The target was a DUF2642 domain-containing protein from Bacteroidota: MDSRITLQVDTSFLEILESCLQQEAKVHLLIDENGLVRMEGLIDGIYKDASGTYIELKEGRRVVISTIVAVNGIFRPEYGEC

The starting antibody Fv, with its heavy (HC) and light (LC) chains each numbered sequentially, was: VH: QVQLKESGPGLVAPSQSLSITCTVSGFSLTLYIVNWVRQPPGKGLEWLGMIYLNGNTNYNSALKSRLSISKDNSKSQVFLKMNSLHTDDTARYYCARFENWGLAYWGQGTTLTVSS VL: DIQMTQSPASLSASVGETVTITCRASGNIDGMLAWYQQKQGKSPQLLVYYTDLLADGVPSRFSGSGSGTQYSLKINSLQPEDFGSYYCQHAFSAPLTFGGGTKLEIK

In silico complex, binder last:
Amino acid sequence: MDSRITLQVDTSFLEILESCLQQEAKVHLLIDENGLVRMEGLIDGIYKDASGTYIELKEGRRVVISTIVAVNGIFRPEYGEC
Amino acid sequence: QVQLKESGPGLVAPSQSLSITCTVSGFSLTLYIVNWVRQPPGKGLEWLGMIYLNGNTNYNSALKSRLSISKDNSKSQVFLKMNSLHTDDTARYYCARFENWGLAYWGQGTTLTVSS
Amino acid sequence: DIQMTQSPASLSASVGETVTITCRASGNIDGMLAWYQQKQGKSPQLLVYYTDLLADGVPSRFSGSGSGTQYSLKINSLQPEDFGSYYCQHAFSAPLTFGGGTKLEIK
Repeated sequence: MDSRITLQVDTSFLEILESCLQQEAKVHLLIDENGLVRMEGLIDGIYKDASGTYIELKEGRRVVISTIVAVNGIFRPEYGEC
Repeated sequence: QVQLKESGPGLVAPSQSLSITCTVSGFSLTLYIVNWVRQPPGKGLEWLGMIYLNGNTNYNSALKSRLSISKDNSKSQVFLKMNSLHTDDTARYYCARFENWGLAYWGQGTTLTVSS
Repeated sequence: DIQMTQSPASLSASVGETVTITCRASGNIDGMLAWYQQKQGKSPQLLVYYTDLLADGVPSRFSGSGSGTQYSLKINSLQPEDFGSYYCQHAFSAPLTFGGGTKLEIK
């Protein structure tokens, strides 16, 4: 059984990311890009288009929120079970 | 500026209850997990538990029956309560903010002595 | 529950030497391991998180490594301010257990 440190509410990633944008705080991400990739940076903006909600980092990288596995060390809820 | 500060009773008799308050500033308890850790004199660090963004908790398995962690988001306070104290509970108690799979910010700690 | 076995329990070394402290987890922790330094009478301070990422302000003579169940902290060219106690901690799953600690003393 996997009891990782997770969001206990399904919608919290966006709230955390919006807070990091607003406070100009560096965000640390785990992303599923054909395997887990660590990424960090300052958020330039949060946007929504037909393919979903994504963030842009100040250096121009785009990250689709659905590909994010963890934000600031907190996993998506589905990672809380084995 | 992120800060955490513990305050507690200092001295408590055995079998009584402990209540320690962690007052935080520079961040919201709705966005960060806070942990409790203790250290008996001359010994190592012992994880006690943590409280999630939504108020759910996890506890040290050996102490779970005596521990309760809660918070008041509007007051920026996290509370540690421990019942049925023994002299072995004498330690420095810390609160710390979790981020990125580590405890990046710690309070200075508060000493609890359990003695007759 | 995942237990952390830290070694050595104590270590004596001279300024300028290189030392290595190890932690072994009783189960895979996927690199979710932190290292802390604690000086006498002070709160612990985060040195390394997620295996090998240095916390802000930590000198580059500190480095972390490892994977799976085995992890190490290396301190190159020891300085007088590096003496104290060191702890590892995993953050893979609750409980977030600490290793037993390593006391690093001046020889």

All structures and binding effects described here were computed; none came from measurements.

## Design 1: HC Y52->Q

HC Y52, in CDR-H2, rested against target I5 and Q8. The predicted affinity conferred by HC Y52->Q trailed far behind that of the running best, the starting antibody. The variant could not be placed reliably on the target. Glutamine lacks tyrosine's broad, flat ring, which this surface may have needed.

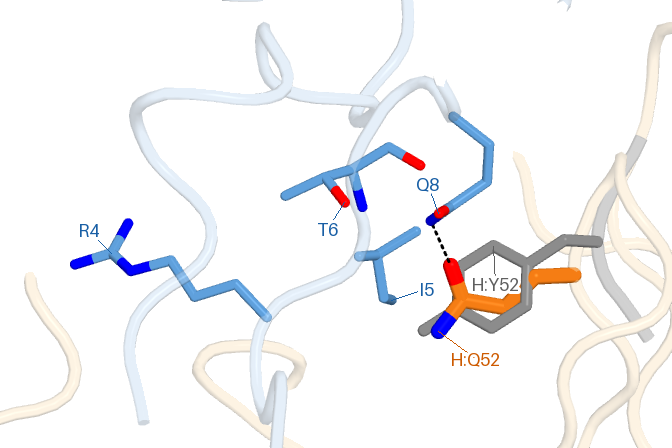
HC Y52->Q near target R4, I5, T6 and Q8, with the old side chain gray, the new one orange and target residues blue. Throughout, dashed lines are the polar contacts of just the one model drawn; the discussion ignores those that don't recur across predictions.

## Design 2: HC E99->P/HC W101->D

In CDR-H3, HC E99 grazed target N72, while HC W101 covered target L30, A70, G73 and F75 and hydrogen-bonded to the G73 backbone. With HC E99->P/HC W101->D, predicted binding suffered badly, and no dependable binding mode emerged. Aspartate may have put a charge against a nonpolar patch, or proline may have distorted the loop; their effects could not be separated.

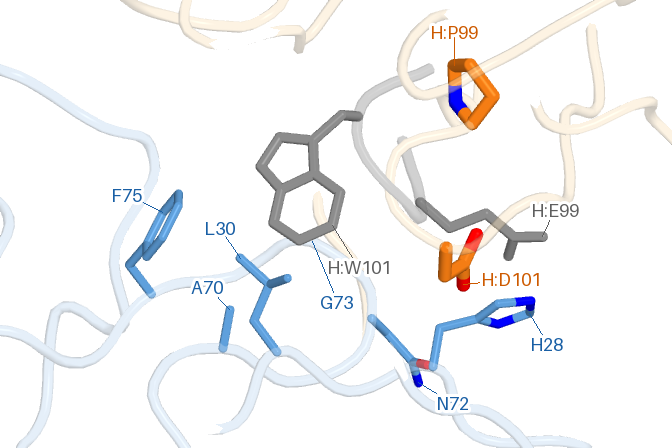
HC E99->P/HC W101->D, laid onto the earlier design's pose, near target H28, L30, A70, N72, G73 and F75.

## Design 3: HC Y52->D/LC Y50->T

HC Y52 contacted target I5 and Q8. LC Y50, in CDR-L2, lay against target L30 and R38, its backbone hydrogen-bonded to R38. The computed effect of HC Y52->D/LC Y50->T on binding was strongly detrimental. The structure was too uncertain to interpret, but losing either aromatic ring could have been costly.

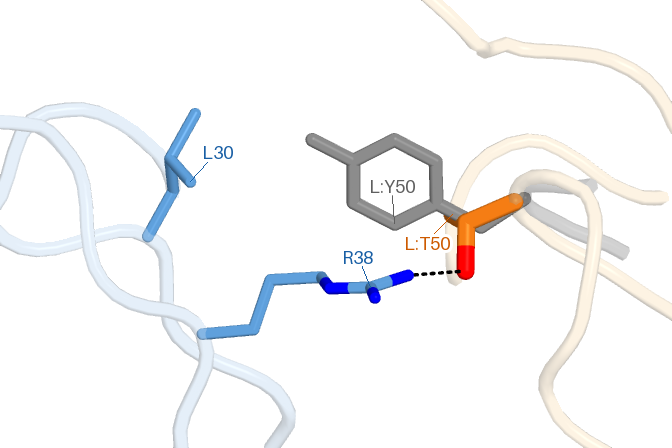
LC Y50->T near target L30 and R38.

## Design 4: HC N100->H/LC Y50->N

HC N100, in CDR-H3, touched target H28 and N72, hydrogen-bonding to H28 and, backbone to backbone, to N72. LC Y50 met target L30 and R38. The HC N100->H/LC Y50->N variant, set against the running best, was predicted to be a weaker binder.

The backbone bonds survived, but histidine lost the H28 hydrogen bond and N72 packing, and asparagine lost tyrosine's packing. New contacts from HC L31 to target S19 and LC D56 to target K26 apparently did not compensate. The missing ring was a plausible cause, though neither mutation was tested alone.

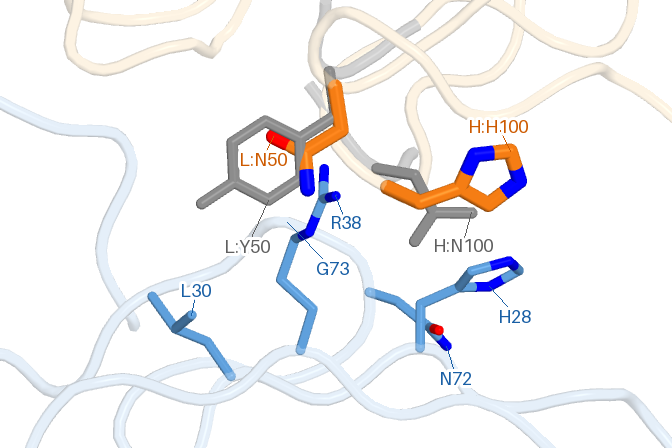
HC N100->H/LC Y50->N near target H28, L30, R38, N72 and G73.

## Design 5: LC L96->K

LC L96, in CDR-L3, sat against target I5. The modelled grip of the LC L96->K variant loosened sharply, and the complex had no trustworthy arrangement. A long, charged side chain was probably hard to accommodate beside isoleucine, since shielding a charge from water costs energy.

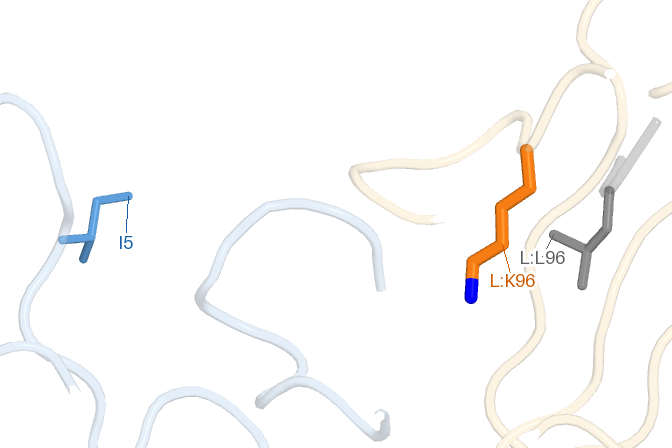
LC L96->K beside target I5.

## Design 6: HC N100->Y

HC N100 still touched and hydrogen-bonded to target H28 and N72. The predicted affinity conferred by HC N100->Y roughly equalled that of the running best, and the mutation was not kept.

Tyrosine preserved the packing and backbone bond but gave up the H28 hydrogen bond. Elsewhere, HC F98 reached target I74, LC Y49 hydrogen-bonded to target E40, and LC D56 formed a salt bridge with target K26. These gains may have balanced the loss.

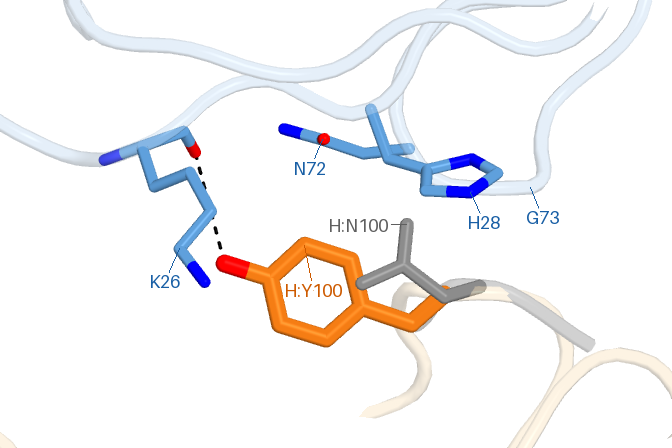
HC N100->Y near target K26, H28, N72 and G73.

## Design 7: LC F92->Y

LC F92, in CDR-L3, leaned on target R4. On the matter of LC F92->Y, predicted binding was essentially unaffected. Tyrosine made the same contact, suggesting that its hydroxyl added little. The starting antibody remained the running best.

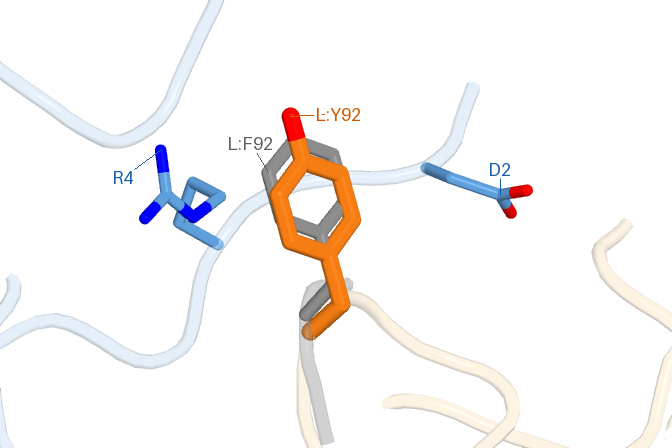
LC F92->Y near target D2 and R4.

## Design 8: LC A94->V

LC A94, also in CDR-L3, only brushed target S3 and I5. The predicted effect of LC A94->V on binding was favorable, and this design became the running best.

Valine's backbone hydrogen-bonded to that of target S3, and LC F92 gained contact with target C82. A valine side chain cannot make hydrogen bonds, but its branching favors an extended backbone, which may have positioned the loop to pair with the target.

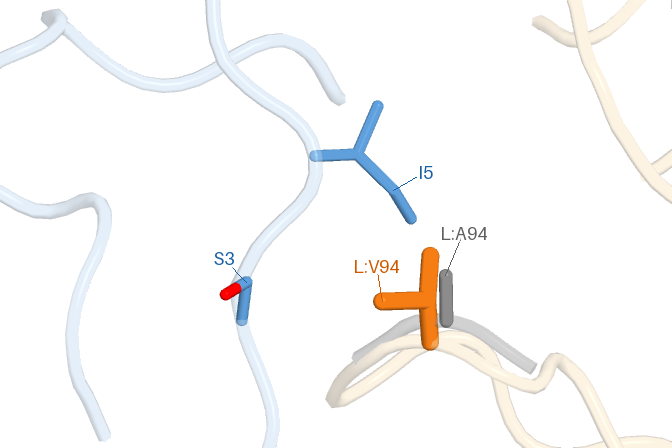
LC A94->V near target S3 and I5.

## Design 9: LC L96->S

In the new running best, LC L96 still met target I5. Set against that design, the LC L96->S variant was a stronger predicted binder, and the mutation was carried forward.

Serine made no persistent target contact, so the contacts did not explain the gain. Leucine's packing was evidently dispensable here, suggesting that lysine's trouble in design 5 had been its charge or length.

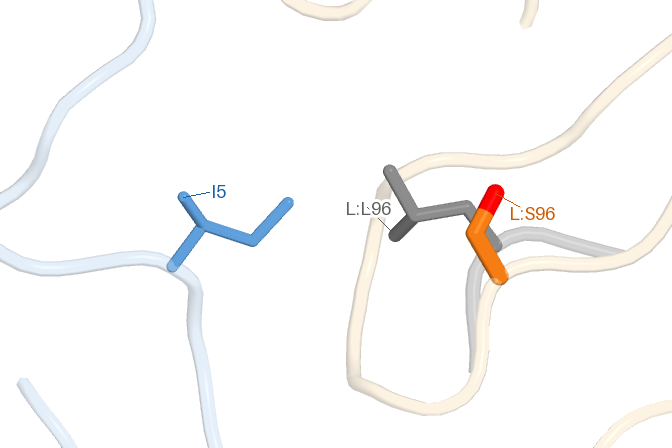
LC L96->S beside target I5.

## Design 10: LC L53->E/LC A55->E

In CDR-L2, LC L53 skimmed target H28, R38 and E40, while LC A55 had no lasting contact. The modelled grip of the LC L53->E/LC A55->E variant neither tightened nor loosened appreciably, and the pair was left behind.

LC E53 formed a salt bridge with target R38 but also approached the negative target E40, so attraction and repulsion may have cancelled. LC E55 remained unengaged. Contacts elsewhere shifted both ways: for example, LC D30 gained a salt bridge with target R4, while HC Y52 lost its packing against target I5.

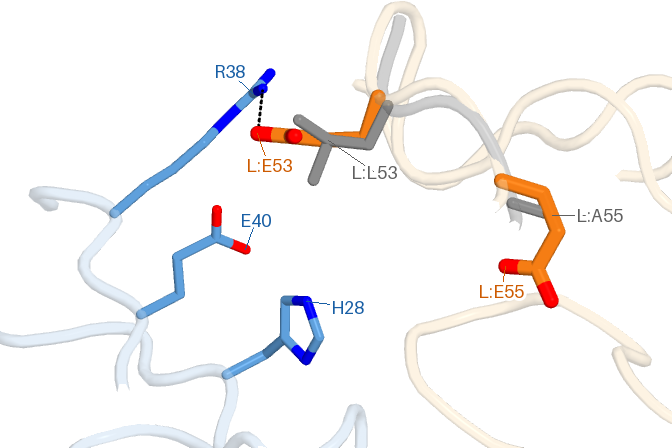
LC L53->E/LC A55->E near target H28, R38 and E40.

## Design 11: HC L31->T

HC L31, in CDR-H1, lay against target E15 and I16. The predicted affinity conferred by HC L31->T exceeded that of the running best, and the mutation joined LC A94->V/LC L96->S.

On the target helix, threonine kept the I16 contact and both touched and hydrogen-bonded to S19. Its methyl and hydroxyl groups probably suited this mixed surface. More distant changes may also have mattered: HC E99 took over hydrogen bonding to target H28 from HC N100 and LC Y49, and LC D30 gained a salt bridge with target R4.

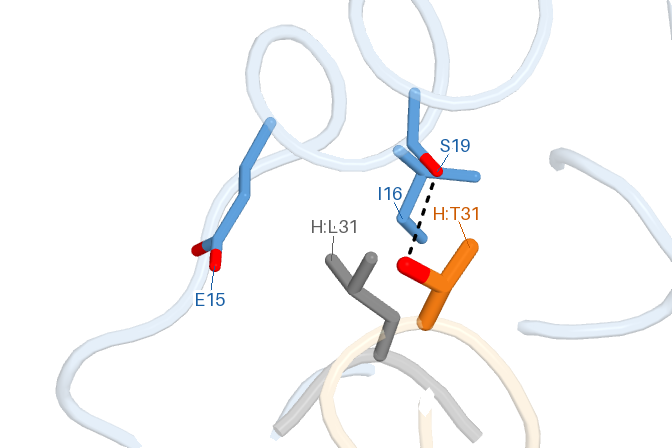
HC L31->T near target E15, I16 and S19.

## Design 12: HC Y52->Q

HC Y52 now contacted target I5, T6 and Q8. With HC Y52->Q in this background, predicted binding suffered severely.

Glutamine scarcely reached target I5 and T6. Nearby, HC N54 lost its hydrogen bond to the target V9 backbone, and packing disappeared between HC N56 and target Q8 and between HC T31 and target S19. Tyrosine thus seemed to support its neighbors' contacts as well as making its own.

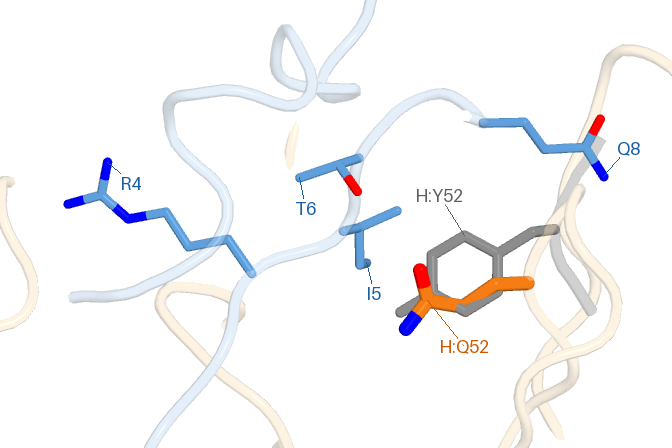
HC Y52->Q near target R4, I5, T6 and Q8.

## Design 13: HC W101->L/LC S93->G

HC W101 spanned target L30, A70, G73 and F75 and hydrogen-bonded to the G73 backbone; LC S93, in CDR-L3, touched target D2. The computed effect of HC W101->L/LC S93->G on binding was highly detrimental.

Leucine retained only the packing against target G73, and glycine made just a glancing contact with target S3. Leucine may have covered the nonpolar patch poorly, or glycine may have made its loop too flexible. The blame could not be assigned to either alone.

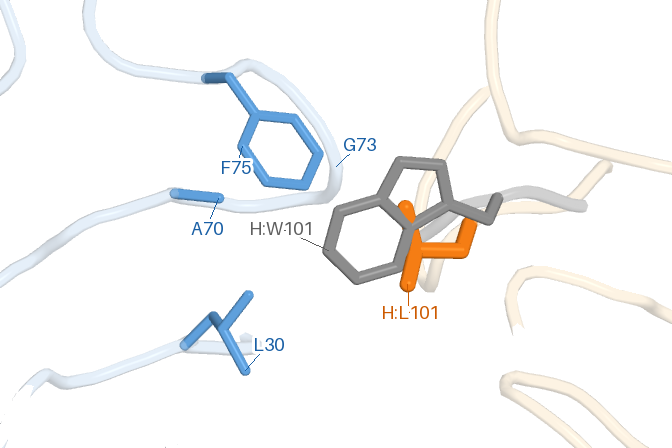
HC W101->L near target L30, A70, G73 and F75.

## Design 14: HC Y52->I

The ring of HC Y52 lay along target I5, T6 and Q8. The HC Y52->I variant, set against the running best, was predicted to be a far weaker binder.

Isoleucine hardly met target I5 and T6, while HC N54 and HC N56 lost their hydrogen bonds to target V9 and Q8, respectively. Polar and nonpolar replacements had now both fared badly, pointing to a need for tyrosine's size and shape.

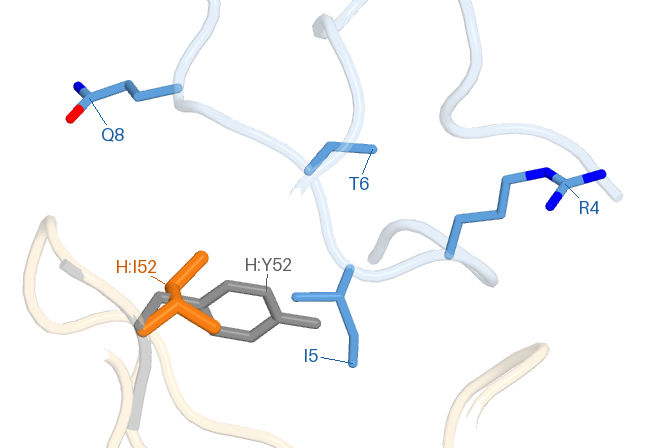
HC Y52->I near target R4, I5, T6 and Q8.

## Design 15: HC T31->Y

HC T31 touched target I16 and S19 and hydrogen-bonded to the latter. The predicted grip of the HC T31->Y variant loosened, so threonine stayed.

Tyrosine spread across target T11, E15, I16 and S19, but the S19 hydrogen bond vanished, as did the bond from HC N54 to target V9. The wider contact apparently did not repay those losses.

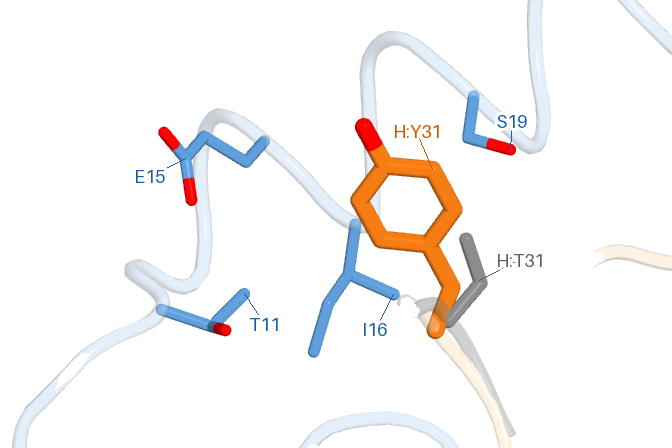
HC T31->Y near target T11, E15, I16 and S19.

## Design 16: HC N100->D/HC W101->F

HC N100 now touched target H28 without hydrogen-bonding to it, and retained its backbone bond with target N72. HC W101 still covered target L30, A70, G73 and F75. The predicted affinity conferred by HC N100->D/HC W101->F exceeded that of the running best, and both mutations were kept.

Aspartate restored the hydrogen bond to target H28 and preserved the backbone bond. Phenylalanine held target G73 and F75 but gave up L30, A70 and the G73 hydrogen bond, while HC Y52 lost its packing against target I5. A carboxylate may have been a better partner for histidine, with the smaller ring covering enough of the patch, but neither mutation could be credited separately.

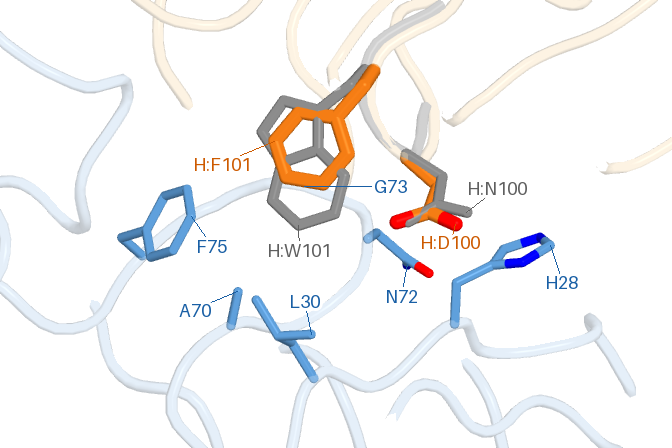
HC N100->D/HC W101->F near target H28, L30, A70, N72, G73 and F75.

## The resulting antibody

Design 16 was the overall best, with far better predicted binding than the start. It carried HC L31->T/HC N100->D/HC W101->F/LC A94->V/LC L96->S, and its interface was modelled with confidence.

Its sequence was: VH: QVQLKESGPGLVAPSQSLSITCTVSGFSLTTYIVNWVRQPPGKGLEWLGMIYLNGNTNYNSALKSRLSISKDNSKSQVFLKMNSLHTDDTARYYCARFEDFGLAYWGQGTTLTVSS VL: DIQMTQSPASLSASVGETVTITCRASGNIDGMLAWYQQKQGKSPQLLVYYTDLLADGVPSRFSGSGSGTQYSLKINSLQPEDFGSYYCQHAFSVPSTFGGGTKLEIK

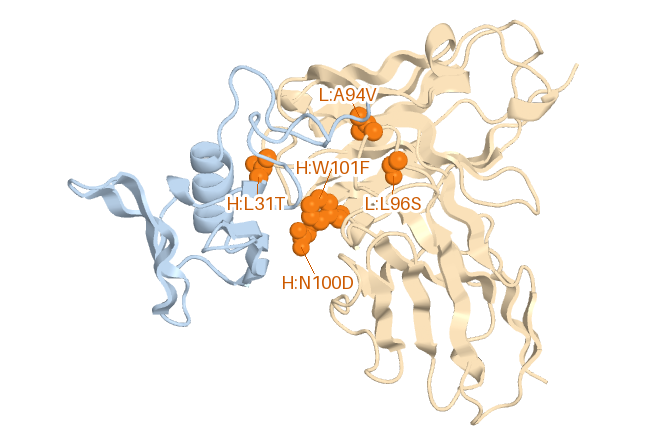
The whole final complex, with the target pale blue, the binder pale orange and side chains that differ from the start as orange spheres.

## What the predictions favored

The predictions most clearly favored tyrosine at HC 52, against target Q8, with HC N54 and HC N56 hydrogen-bonding nearby. They also appeared to favor aromatic rings at HC 101, over target G73 and F75, and at LC 50, against target L30 and R38, although that evidence came only from paired mutations.

Around these rings, modest side chains fared best: threonine at HC 31 for target I16 and S19, valine at LC 94 for backbone pairing with target S3, and serine at LC 96. Aspartate at HC 100, facing target H28, was favored together with phenylalanine at HC 101. The acidic LC D30, LC D52 and LC D56 paired with target R4, R38 and K26, respectively, though no mutation tested their importance.

Little was predicted to come from adding a hydroxyl at LC 92 or glutamates at LC 53 and LC 55. The changes to avoid, on these predictions, were lysine at LC 96, a bulky ring at HC 31, and nonaromatic replacements at HC 52 and probably at HC 101 and LC 50.